# An antibody Fv against holo-[acyl-carrier-protein] synthase

The surface that this Fv covered on holo-[acyl-carrier-protein] synthase from Buchnera aphidicola subsp. Acyrthosiphon pisum was mostly helical. Its helices mixed hydrophobic and charged side chains, and the loops between them carried aspartates.

Target sequence: MSIIGIGIDFVEILRIKNIFLKYGDKFARKILSTEEWKKYILIDDSISFLAKKFVAKEAASKALGTGINHQITFNQLEFYKNKSGKPKLRFLKHALKKSKEIQCKSIHVSISDQKLYAYALVILEN

Starting Fv: VH: QITLKESGPTLVKPTQTLTLTCTFSGFSLSSSGIRVSWIRQPPGKALEWLASINGLDIKYYNPSLKSRLTVTKDTSKNQVVLTMTNMDPVDTATYYCARSLTTLIEYWGQGTLVTVSS VL: DIQMTQSPSSLSTSVGDRVTITCRASQDINTLLAWYQQKPGKAPKLLIYDASKLESGVASRFSGSGSGTDFTFTISSLQPEDVATYFCQQLYTTPLTFGQGTKLEIK

Co-folded model of the target and the binder:
Amino acid sequence: MSIIGIGIDFVEILRIKNIFLKYGDKFARKILSTEEWKKYILIDDSISFLAKKFVAKEAASKALGTGINHQITFNQLEFYKNKSGKPKLRFLKHALKKSKEIQCKSIHVSISDQKLYAYALVILEN
Amino acid sequence: QITLKESGPTLVKPTQTLTLTCTFSGFSLSSSGIRVSWIRQPPGKALEWLASINGLDIKYYNPSLKSRLTVTKDTSKNQVVLTMTNMDPVDTATYYCARSLTTLIEYWGQGTLVTVSS
Amino acid sequence: DIQMTQSPSSLSTSVGDRVTITCRASQDINTLLAWYQQKPGKAPKLLIYDASKLESGVASRFSGSGSGTDFTFTISSLQPEDVATYFCQQLYTTPLTFGQGTKLEIK
């Protein structure tokens, strides 16, 4: 078992707020999978939610070795929590295909935020 | 306790502009995910969403009515105002304001019937 | 725009009967659907969201199911206070759109 990808990123929450002020739900639709959208429509703090999803997906795309591009898009990198509240990542569509190509078997995720920033780390193992 | 109440004219002549005020209590319209929405129901017909506004002053309009609608808020008064221009008899409906979380409508006002006739 | 088609348009049944109402979306909306109850002269009340999740304080005789385009709302045992119009709403996107409603009456 070895590490085959690592991604780390951070984002200013104010940057996410400014994008949301300009685009609203259009931004959220670009970022979120359908399962994440179900949670998004039930929360009152959209900015924090979107900032954490955005930074986690940037980190995941770096771990895959692709970054976000025309083929690997934000809504293909679905984050959820297990029963214990631990963040987990599921790859969809083209991102799933890429994860199989690199023989990804397990995924480790950490997501955190402060007043000004959100942070994420993604580690892929075979 | 969350409440919303619609106020404004109950009779409007064709071509006039309708202005409705939603006065709410029990919450603040300050966050990004909470919206005040306007929905109408013509007699015996389906509900039709008109507009929404959130705490960040982001506004959403029904595209079929976009040129006729304006929604604004006054956070100091806990009020949201809907303006609808060029009223027509087909616009006769009960008008509701509601609190929603993004697309999910949680709490409804009692509604106000607006009749459009000569 | 997502069109919501609801059936039947009206229904007359007896107290204690099982009631079933269906709603169809013009495109896949996953489970992003809510059900509302509207009693005569009153505002709608949220009963169910996310196709099957019961809103707090709503009686357990109400249930919902379905995903994709086809959804079902059920009252397991009709009570006198359940006389109302019931309608669905898609939660997927704006413009928000609603079913035309099912008027439920007691024989």
């Amino acid at each position: 078992m070895s590490i085959i990808g690592i991604g780390i990123d951070f984002v200013e929450i104010l940057r996410i707020k400014n994008i949301f002020l300009k685009y609203g739900d259009k931004f959220a639709r670009k970022i979120l999978s359908t399962e994440e959208w179900k949670k998004y429509i039930l929360i009152d703090d959209s900015i924090s939610f979107l900032a954490k999803k955005f930074v986690a997906k940037e980190a995941a795309s770096k771990a895959l070795g692709t970054g976000i591009n025309h083929q690997i898009t934000f809504n293909q990198l679905e984050f959820y929590k297990n029963k214990s509240g631990k963040p987990k990542l599921r790859f969809l569509k083209h991102a799933l295909k890429k994860s199989k190509e690199i023989q990804c078997k397990s995924i480790h995720v950490s997501i955190s935020d402060q007043k000004l920033y959100a942070y994420a780390l993604v580690i892929l193992e075979n | 306790q969350i409440t919303l109440k619609e106020s404004g004219p109950t009779l409007v002549k064709p071509t006039q502009t309708l202005t409705l005020t939603c006065t709410f209590s029990g919450f603040s319209l300050s966050s990004s995910g909470i919206r005040v929405s306007w929905i109408r129901q013509p007699p015996g017909k389906a509900l039709e969403w008109l507009a929404s506004i959130n705490g960040l002053d982001i506004k959403y309009y029904n595209p079929s009515l976009k040129s006729r609608l304006t929604v604004t808020k006054d956070t100091s008064k806990n009020q949201v105002v809907l303006t609808m221009t060029n009223m027509d008899p087909v616009d006769t409906a009960t008008y509701y304001c509601a609190r929603s979380l993004t697309t999910l409508i949680e709490y409804w006002g009692q509604g106000t019937l607006v009749t459009v006739s000569s | 725009d997502i069109q919501m088609t609801q059936s039947p348009s009206s229904l007359s049944t007896s107290v204690g009967d099982r009631v079933t109402i269906t709603c169809r979306a013009s495109q896949d909306i996953n489970t992003l659907l809510a059900w509302y109850q509207q009693k005569p002269g009153k505002a709608p009340k949220l009963l169910i969201y996310d196709a099957s999740k019961l809103e707090s304080g709503v009686a357990s005789r109400f249930s919902g199911s379905g995903s994709g385009t086809d959804f079902t709302f059920t009252i397991s045992s009709l009570q006198p206070e359940d006389v109302a119009t019931y309608f669905c709403q898609q939660l997927y996107t704006t413009p928000l759109t609603f079913g035309q409603g099912t008027k439920l009456e007691i024989k």

All structures and binding effects described here were predicted by computation, and none was measured in a laboratory. Numbering is sequential along each chain and follows no antibody scheme. Binder residues carry VH or VL, and unprefixed residues belong to the target. Each variant was made from, and compared with, the best design at that point, called the parent sequence.

## CDR-L3 and the heavy-chain contacts at Asp44 and Phe20

VL Y92L replaced a tyrosine that lay against Arg29 and hydrogen-bonded through its backbone to Trp37. Predicted affinity following the replacement turned out about unchanged, and tyrosine stayed. Leucine kept the backbone bond but lost Arg29, suggesting that the ring contributed little.

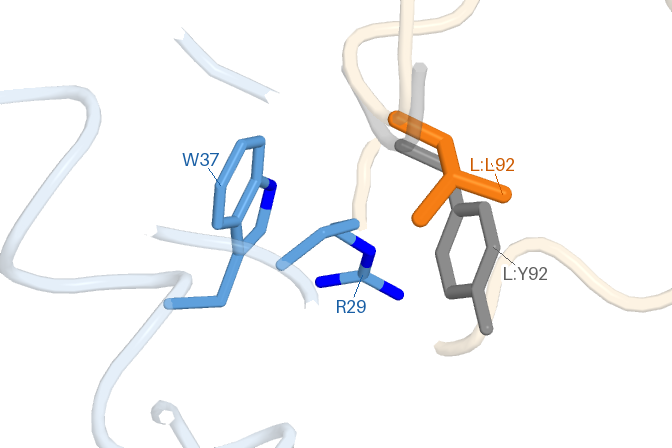
VL Y92L beside Arg29 and Trp37, with the old side chain gray, the new one orange and target residues blue. The close-ups each come from a single predicted structure, whose polar contacts are dashed; the description keeps to bonds found in a majority of the models.

VH S31K changed a CDR-H1 serine that touched Asp44 and hydrogen-bonded to its backbone. For this variant, modelled binding improved, and it became the parent sequence. Lysine traded the hydrogen bond for a salt bridge with Asp44, plausibly a better match for that acidic loop.

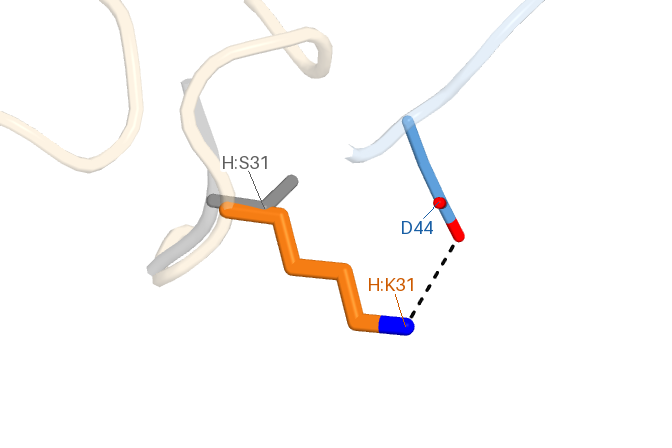
VH S31K beside Asp44.

VH I34E, VH I58V and VL T94S came together. The old residues had, respectively, touched Asp44, rested on Phe20 and Leu21, and grazed Asp25. Computed binding strength seemed higher than for the parent sequence, and all three were carried forward. Valine kept both hydrophobic partners, glutamate hardly reached Asp44, and serine had no stable contact. The benefit may have been indirect, since VH Tyr60 gained contact with Gly24 and a hydrogen bond to Asp25.

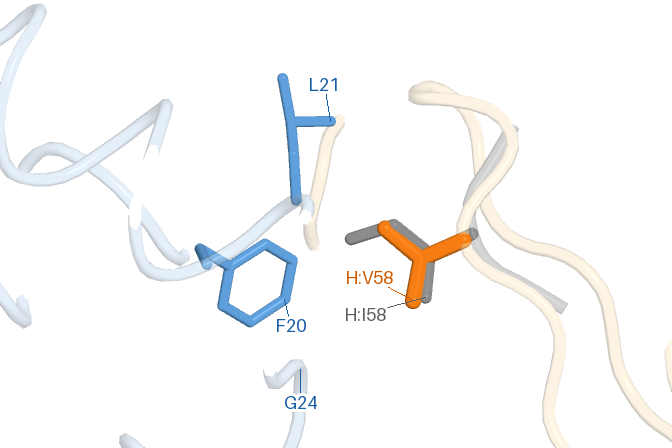
VH I58V with Phe20, Leu21 and Gly24.

## Around Ser46 and Ile41

VH S32Y replaced a serine that touched Ser46 and Ile47 and bonded to their backbones. With it came VH Y60R, at the tyrosine on Gly24 and Asp25, and VL L91M, at a leucine touching Ile41 and backbone-bonded to Trp37. The combination was expected to weaken binding greatly and was dropped. The new tyrosine reached Lys17 but left Ser46, arginine found no steady partner, and methionine only brushed Ile41 and Leu42. VH Lys31 also lost its salt bridge, so several losses could have contributed.

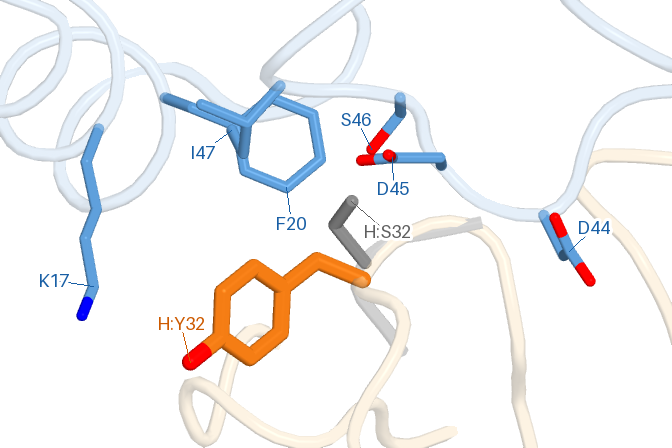
VH S32Y among Lys17, Phe20, Asp44, Ser46 and Ile47.

VH S32V and VL L91M altered the same serine and leucine, alongside VL L32Q at a leucine lying on Trp37 and Lys38. Predicted affinity turned out far lower, and the parent sequence stood. Valine touched Phe20, Ser46 and Ile47 without serine's hydrogen bonds, glutamine exchanged Trp37 for Ile41, and methionine again made little contact. The missing hydroxyl and looser fit at Ile41 were plausible causes, though neither was isolated.

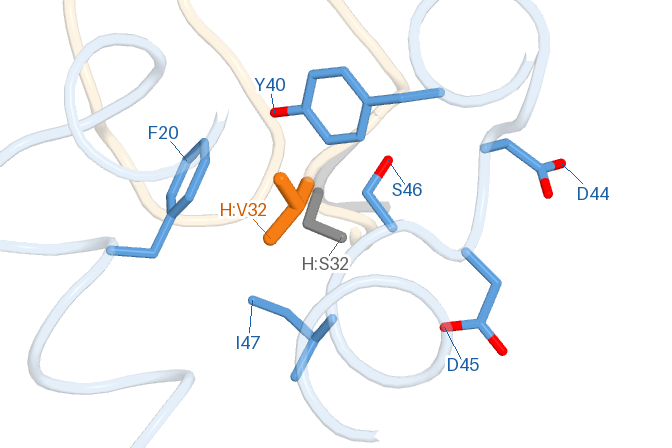
VH S32V among Phe20, Asp44, Ser46 and Ile47.

VH K31N replaced the lysine paired with Asp44, and VL L32M the leucine on Trp37 and Lys38. Modelled binding persisted about unchanged, and neither was kept. Asparagine touched Asp44 without a salt bridge, while methionine retained both partners and added Ile41. Extra hydrophobic contact may have offset the lost charge pair.

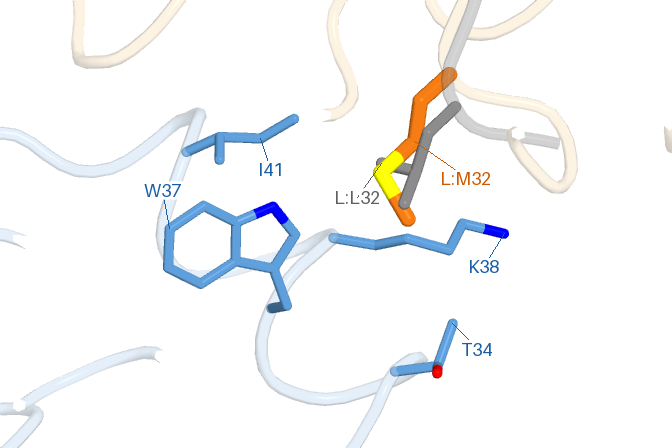
VL L32M with Thr34, Trp37, Lys38 and Ile41.

## The periphery and the aspartate-bearing loops

VL P95Y changed a CDR-L3 proline with no lasting target contact. Computed binding strength seemed level with the parent sequence, which was retained. Tyrosine also stayed off the target, and a new hydrogen bond from neighboring VL Ser94 to Asp25 brought no evident benefit.

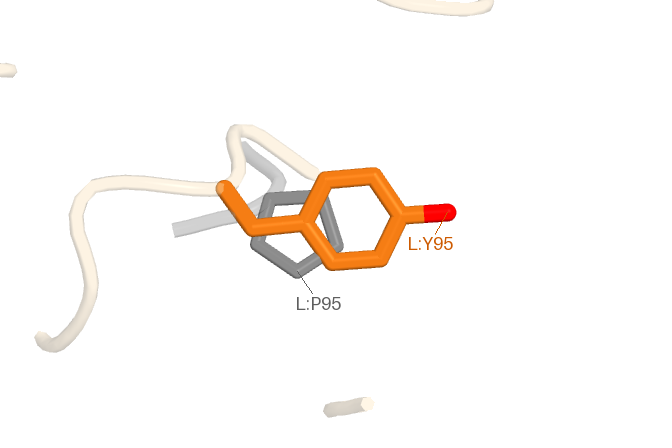
VL P95Y, with no target residue near enough to draw.

VH E34K reversed the charge of a glutamate that grazed Asp44, while VH V58I enlarged the valine on Phe20 and Leu21. The pair was expected to weaken binding and was discarded. Isoleucine kept both contacts. VH Lys34 formed a salt bridge with Asp44, but VH Lys31 lost its own, and VH Ser32 lost its bond to Ile47. The lysines may have competed for one carboxylate and shifted CDR-H1.

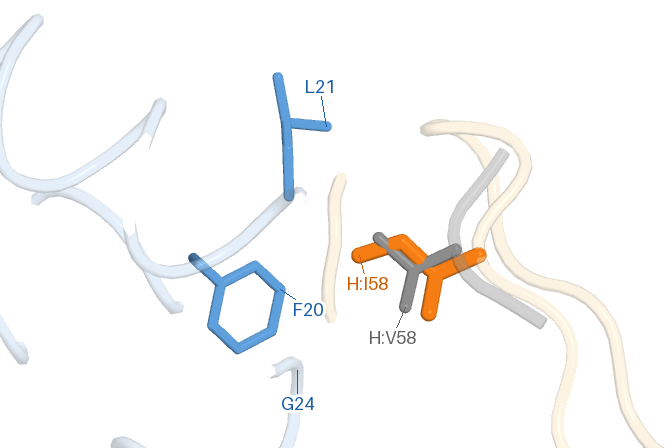
VH V58I beside Phe20, Leu21 and Gly24.

VH R35K replaced an arginine salt-bridged to Asp25. It came with VL Y92L, at a tyrosine now only skimming Arg29 and Trp37, and VL P95L, at the noncontacting proline. Predicted affinity turned out essentially unchanged, so the variant was set aside. Lysine preserved the salt bridge, VL Leu92 bonded through its backbone to Trp37, and VL Leu95 stayed clear. Either basic side chain apparently suited Asp25.

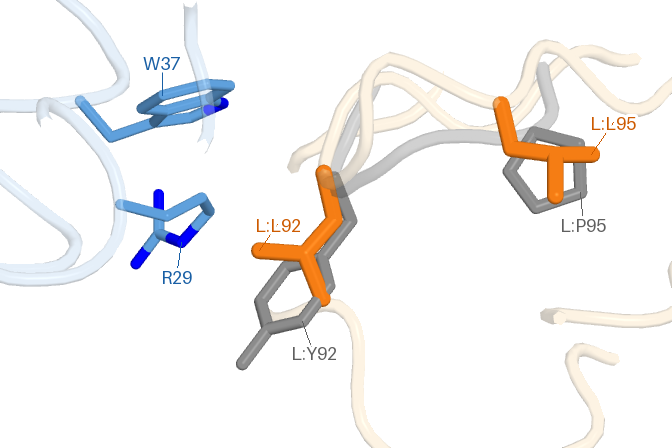
VL Y92L and VL P95L, shown with Arg29 and Trp37.

VH D57N neutralized a CDR-H2 aspartate that had no steady target partner. Modelled binding remained much the same, and aspartate stayed. Asparagine made no stable contact either, which probably explained the indifference to charge.

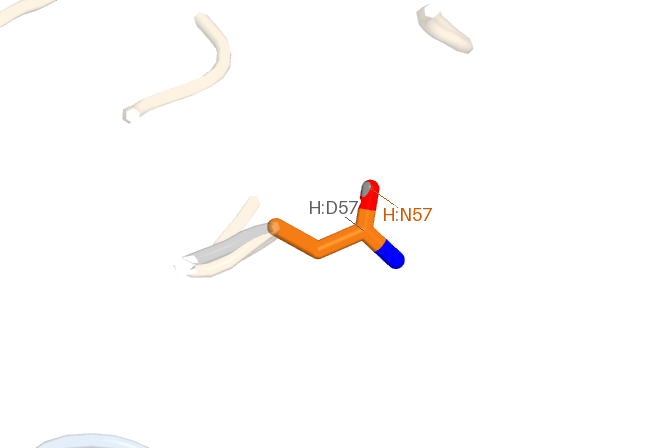
VH D57N, with no target residue within drawing range.

## CDR-L1 and CDR-H3 along the Trp37 helix

VL T31W and VL T93Q replaced threonines hydrogen-bonded to Lys38 and Arg29, respectively, and VH L104V shortened a leucine that brushed Ile41 and Leu42. Together they were expected to weaken binding sharply and were rejected. Tryptophan lay across Thr34, Glu35 and Lys38 without the hydrogen bond, glutamine scarcely reached Arg29, and valine grazed Leu42. VH Tyr60 also lost its bond to the Asp25 backbone. Added bulk apparently could not make up for the lost polar contacts.

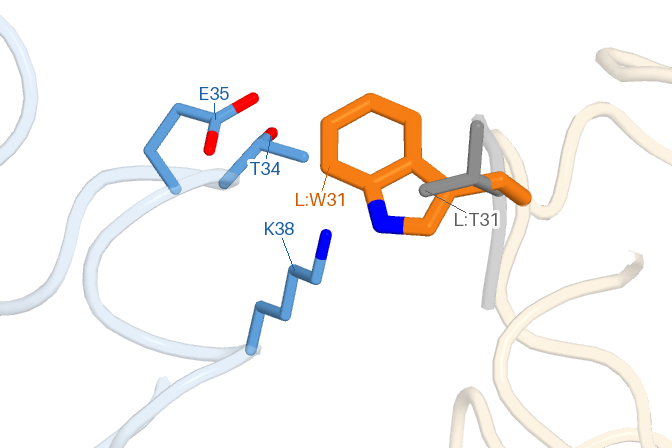
VL T31W with Thr34, Glu35 and Lys38.

VH L101R changed a leucine on Leu42 and Asp44, VH T102L a threonine on Trp37, Tyr40 and Ile41, and VL Y92Q the tyrosine skimming Arg29 and Trp37. Predicted affinity turned out lower, and none was kept. Arginine formed a salt bridge with Asp44, leucine retained threonine's partners, and glutamine bonded to Arg29. The cost may have arisen in CDR-H1, where VH Ser32 lost its packing against Ser46 and Ile47 and its bond to the latter.

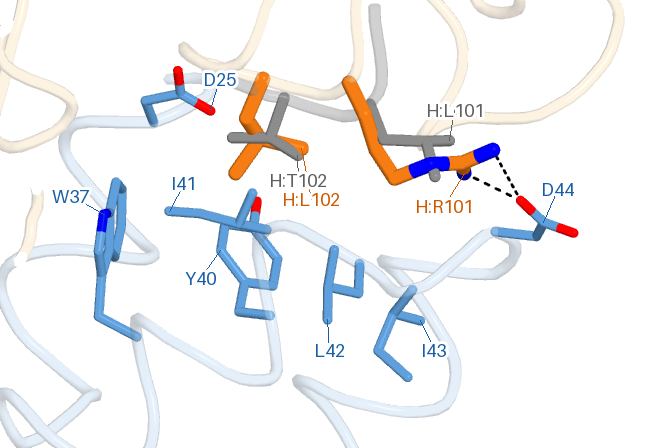
VH T102L and VH L101R with Trp37, Tyr40, Ile41, Leu42 and Asp44.

VH T103V, at a threonine just reaching Trp37 and Ile41, was paired with VL Y92L at the tyrosine near Arg29 and Trp37. Modelled binding held about steady, leaving the parent sequence in place. Valine settled against Trp37 and Ile41, and leucine made the backbone bond to Trp37. VH Tyr60 lost a hydrogen bond to Asp25, but the contacts did not clearly explain the tie.

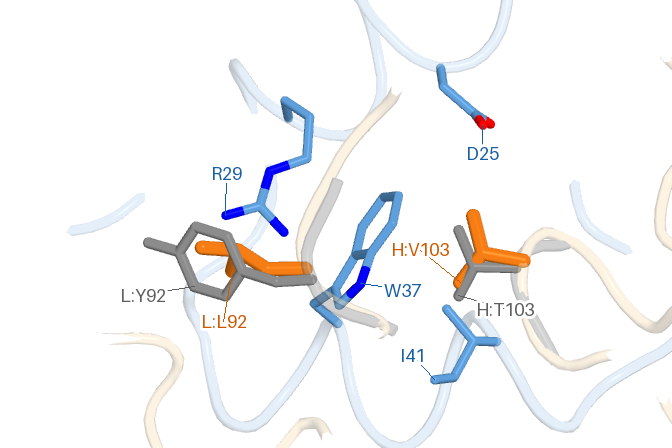
VH T103V and VL Y92L with Asp25, Arg29, Trp37 and Ile41.

## The heavy chain from Asp25 to Asp44

VH K31S replaced the lysine bridging to Asp44, VH Y60E the tyrosine on Gly24 and Asp25, and VH L101G the leucine on Leu42 and Asp44. For this variant, predicted binding deteriorated severely, and it went no further. Serine bonded to the Asp44 backbone, glutamate placed a negative charge beside Asp25, and glycine merely grazed Ile41. Charge repulsion and lost packing were both likely contributors.

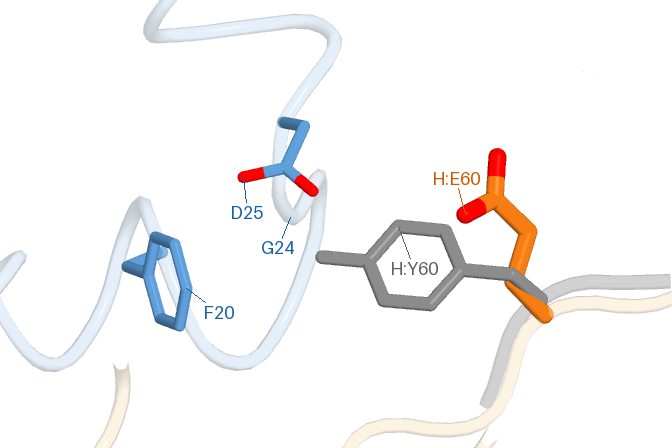
VH Y60E near Phe20, Gly24 and Asp25.

VH R35K and VH T103V were combined, changing the arginine paired with Asp25 and the threonine at the edge of Trp37 and Ile41. Computed binding strength seemed slightly higher, and this variant became the parent sequence. Lysine held the salt bridge, valine fitted against Trp37 and Ile41, and VH Ser32 and VH Leu56 gained contact with Phe20. A methyl in place of a hydroxyl plausibly suited the hydrophobic patch, although each replacement had earlier appeared in a variant that only tied.

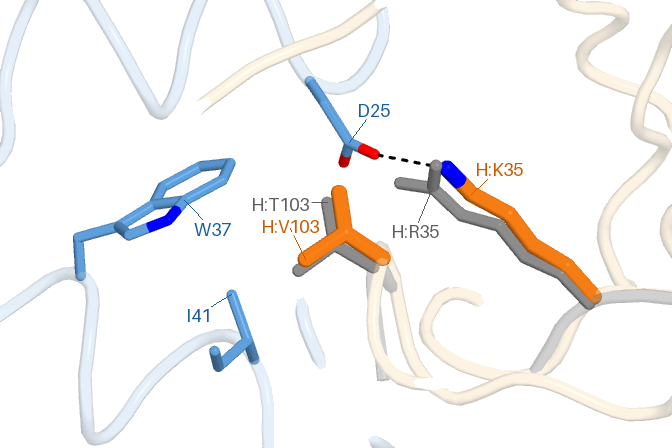
VH T103V and VH R35K with Asp25, Trp37 and Ile41.

## The charged sites at Lys38, Arg29 and Asp44

VL N30D changed an asparagine that touched Thr34 and hydrogen-bonded to Lys38. It was expected to leave binding about as it was, and was not adopted. Aspartate formed a salt bridge with Lys38 but also sat near Glu35, so attraction and repulsion may have cancelled.

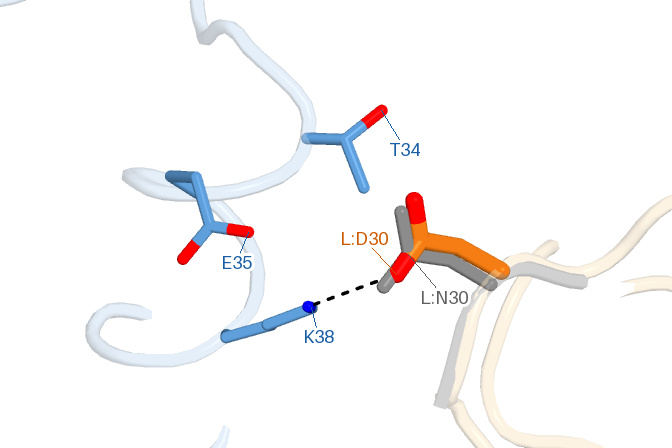
VL N30D beside Thr34, Glu35 and Lys38.

VH K31S, VH E34I and VH V58I restored starting residues in place of the lysine bridging to Asp44, the glutamate grazing it, and the valine on Phe20 and Leu21. Predicted affinity turned out about unchanged, and the parent sequence remained. Serine bonded to the Asp44 backbone, VH Ile34 touched Asp44, and VH Ile58 added Gly24. The earlier gains thus seemed to depend on context, in a way the contacts did not explain.

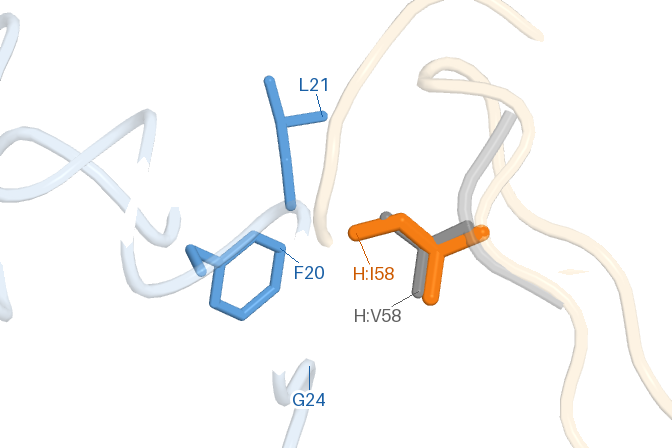
VH V58I with Phe20, Leu21 and Gly24.

VH N54D, VL N30D and VL Y92E introduced acids at an asparagine brushing Phe20, the asparagine on Thr34 and Lys38, and a tyrosine now backbone-bonded to Arg29 and Trp37. Modelled binding persisted at about the same level, and none was retained. VH Asp54 stayed marginal, while VL Asp30 and VL Glu92 formed salt bridges with Lys38 and Arg29. Like charges near Glu35 and Asp44 may have offset those pairs.

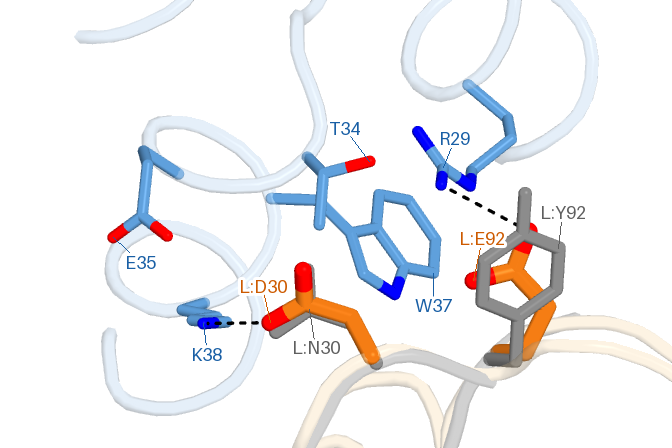
VL N30D and VL Y92E with Arg29, Thr34, Glu35, Trp37 and Lys38.

VH L101K replaced a leucine spanning Leu42, Ile43 and Asp44, and VL Y92E the tyrosine bonded to Arg29 and Trp37. Computed binding strength seemed level with the parent sequence, which was kept. Lysine touched Leu42, bonded to its backbone and paired with Asp44, while glutamate paired with Arg29. The cost of stripping water from these charges may have absorbed the gain.

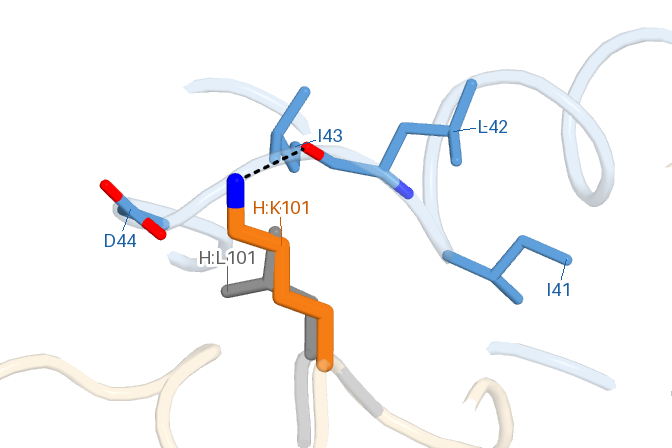
VH L101K beside Ile41, Leu42, Ile43 and Asp44.

## The interface as a whole

The best design carried VH S31K, VH I34E, VH R35K, VH I58V, VH T103V and VL T94S. It was predicted to bind far better than the starting Fv, and its interface was modelled with confidence.

Final Fv: VH: QITLKESGPTLVKPTQTLTLTCTFSGFSLSKSGEKVSWIRQPPGKALEWLASINGLDVKYYNPSLKSRLTVTKDTSKNQVVLTMTNMDPVDTATYYCARSLTVLIEYWGQGTLVTVSS VL: DIQMTQSPSSLSTSVGDRVTITCRASQDINTLLAWYQQKPGKAPKLLIYDASKLESGVASRFSGSGSGTDFTFTISSLQPEDVATYFCQQLYTSPLTFGQGTKLEIK

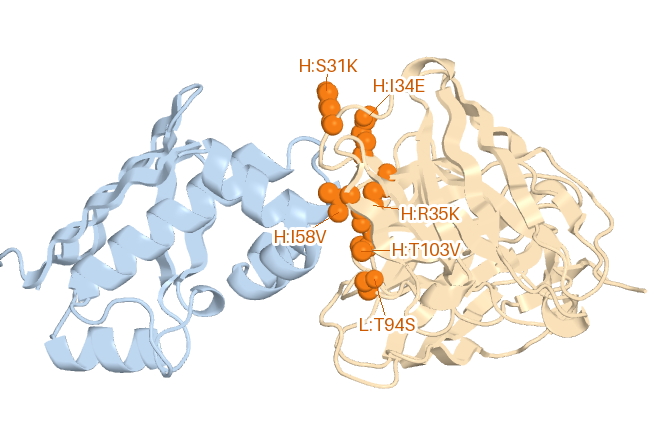
The whole final complex, with the target pale blue, the binder pale orange and side chains that differ from the start as orange spheres.

The predictions favored covering two hydrophobic patches with mostly aliphatic side chains. VH Leu56 and VH Val58 lay on Phe20 and Leu21, while VH Leu101, VH Thr102, VH Val103, VL Leu32 and VL Leu91 lined the helix from Trp37 to Leu42. Around these, they favored a small hydroxyl-bearing residue at VH 32 beside the backbone bonds of VH Gly33, tyrosine at VH 60 and a basic residue at VH 35 for Asp25, and small hydrogen-bonding residues at VL 30 and VL 31 for Lys38. Lysine at VH 31 suited Asp44 but was dispensable in some combinations, and VL 92 and VL 95 were tolerant.

The predictions argued against larger or nonpolar residues at VH 32, lysine at VH 34 alongside VH Lys31, either charge at VH 60, glycine at VH 101, tryptophan at VL 31 and methionine at VL 91, though each was tested only with other replacements. Extra salt bridges seldom improved predicted binding, and preserving the existing hydrogen bonds and hydrophobic fit appeared to matter more.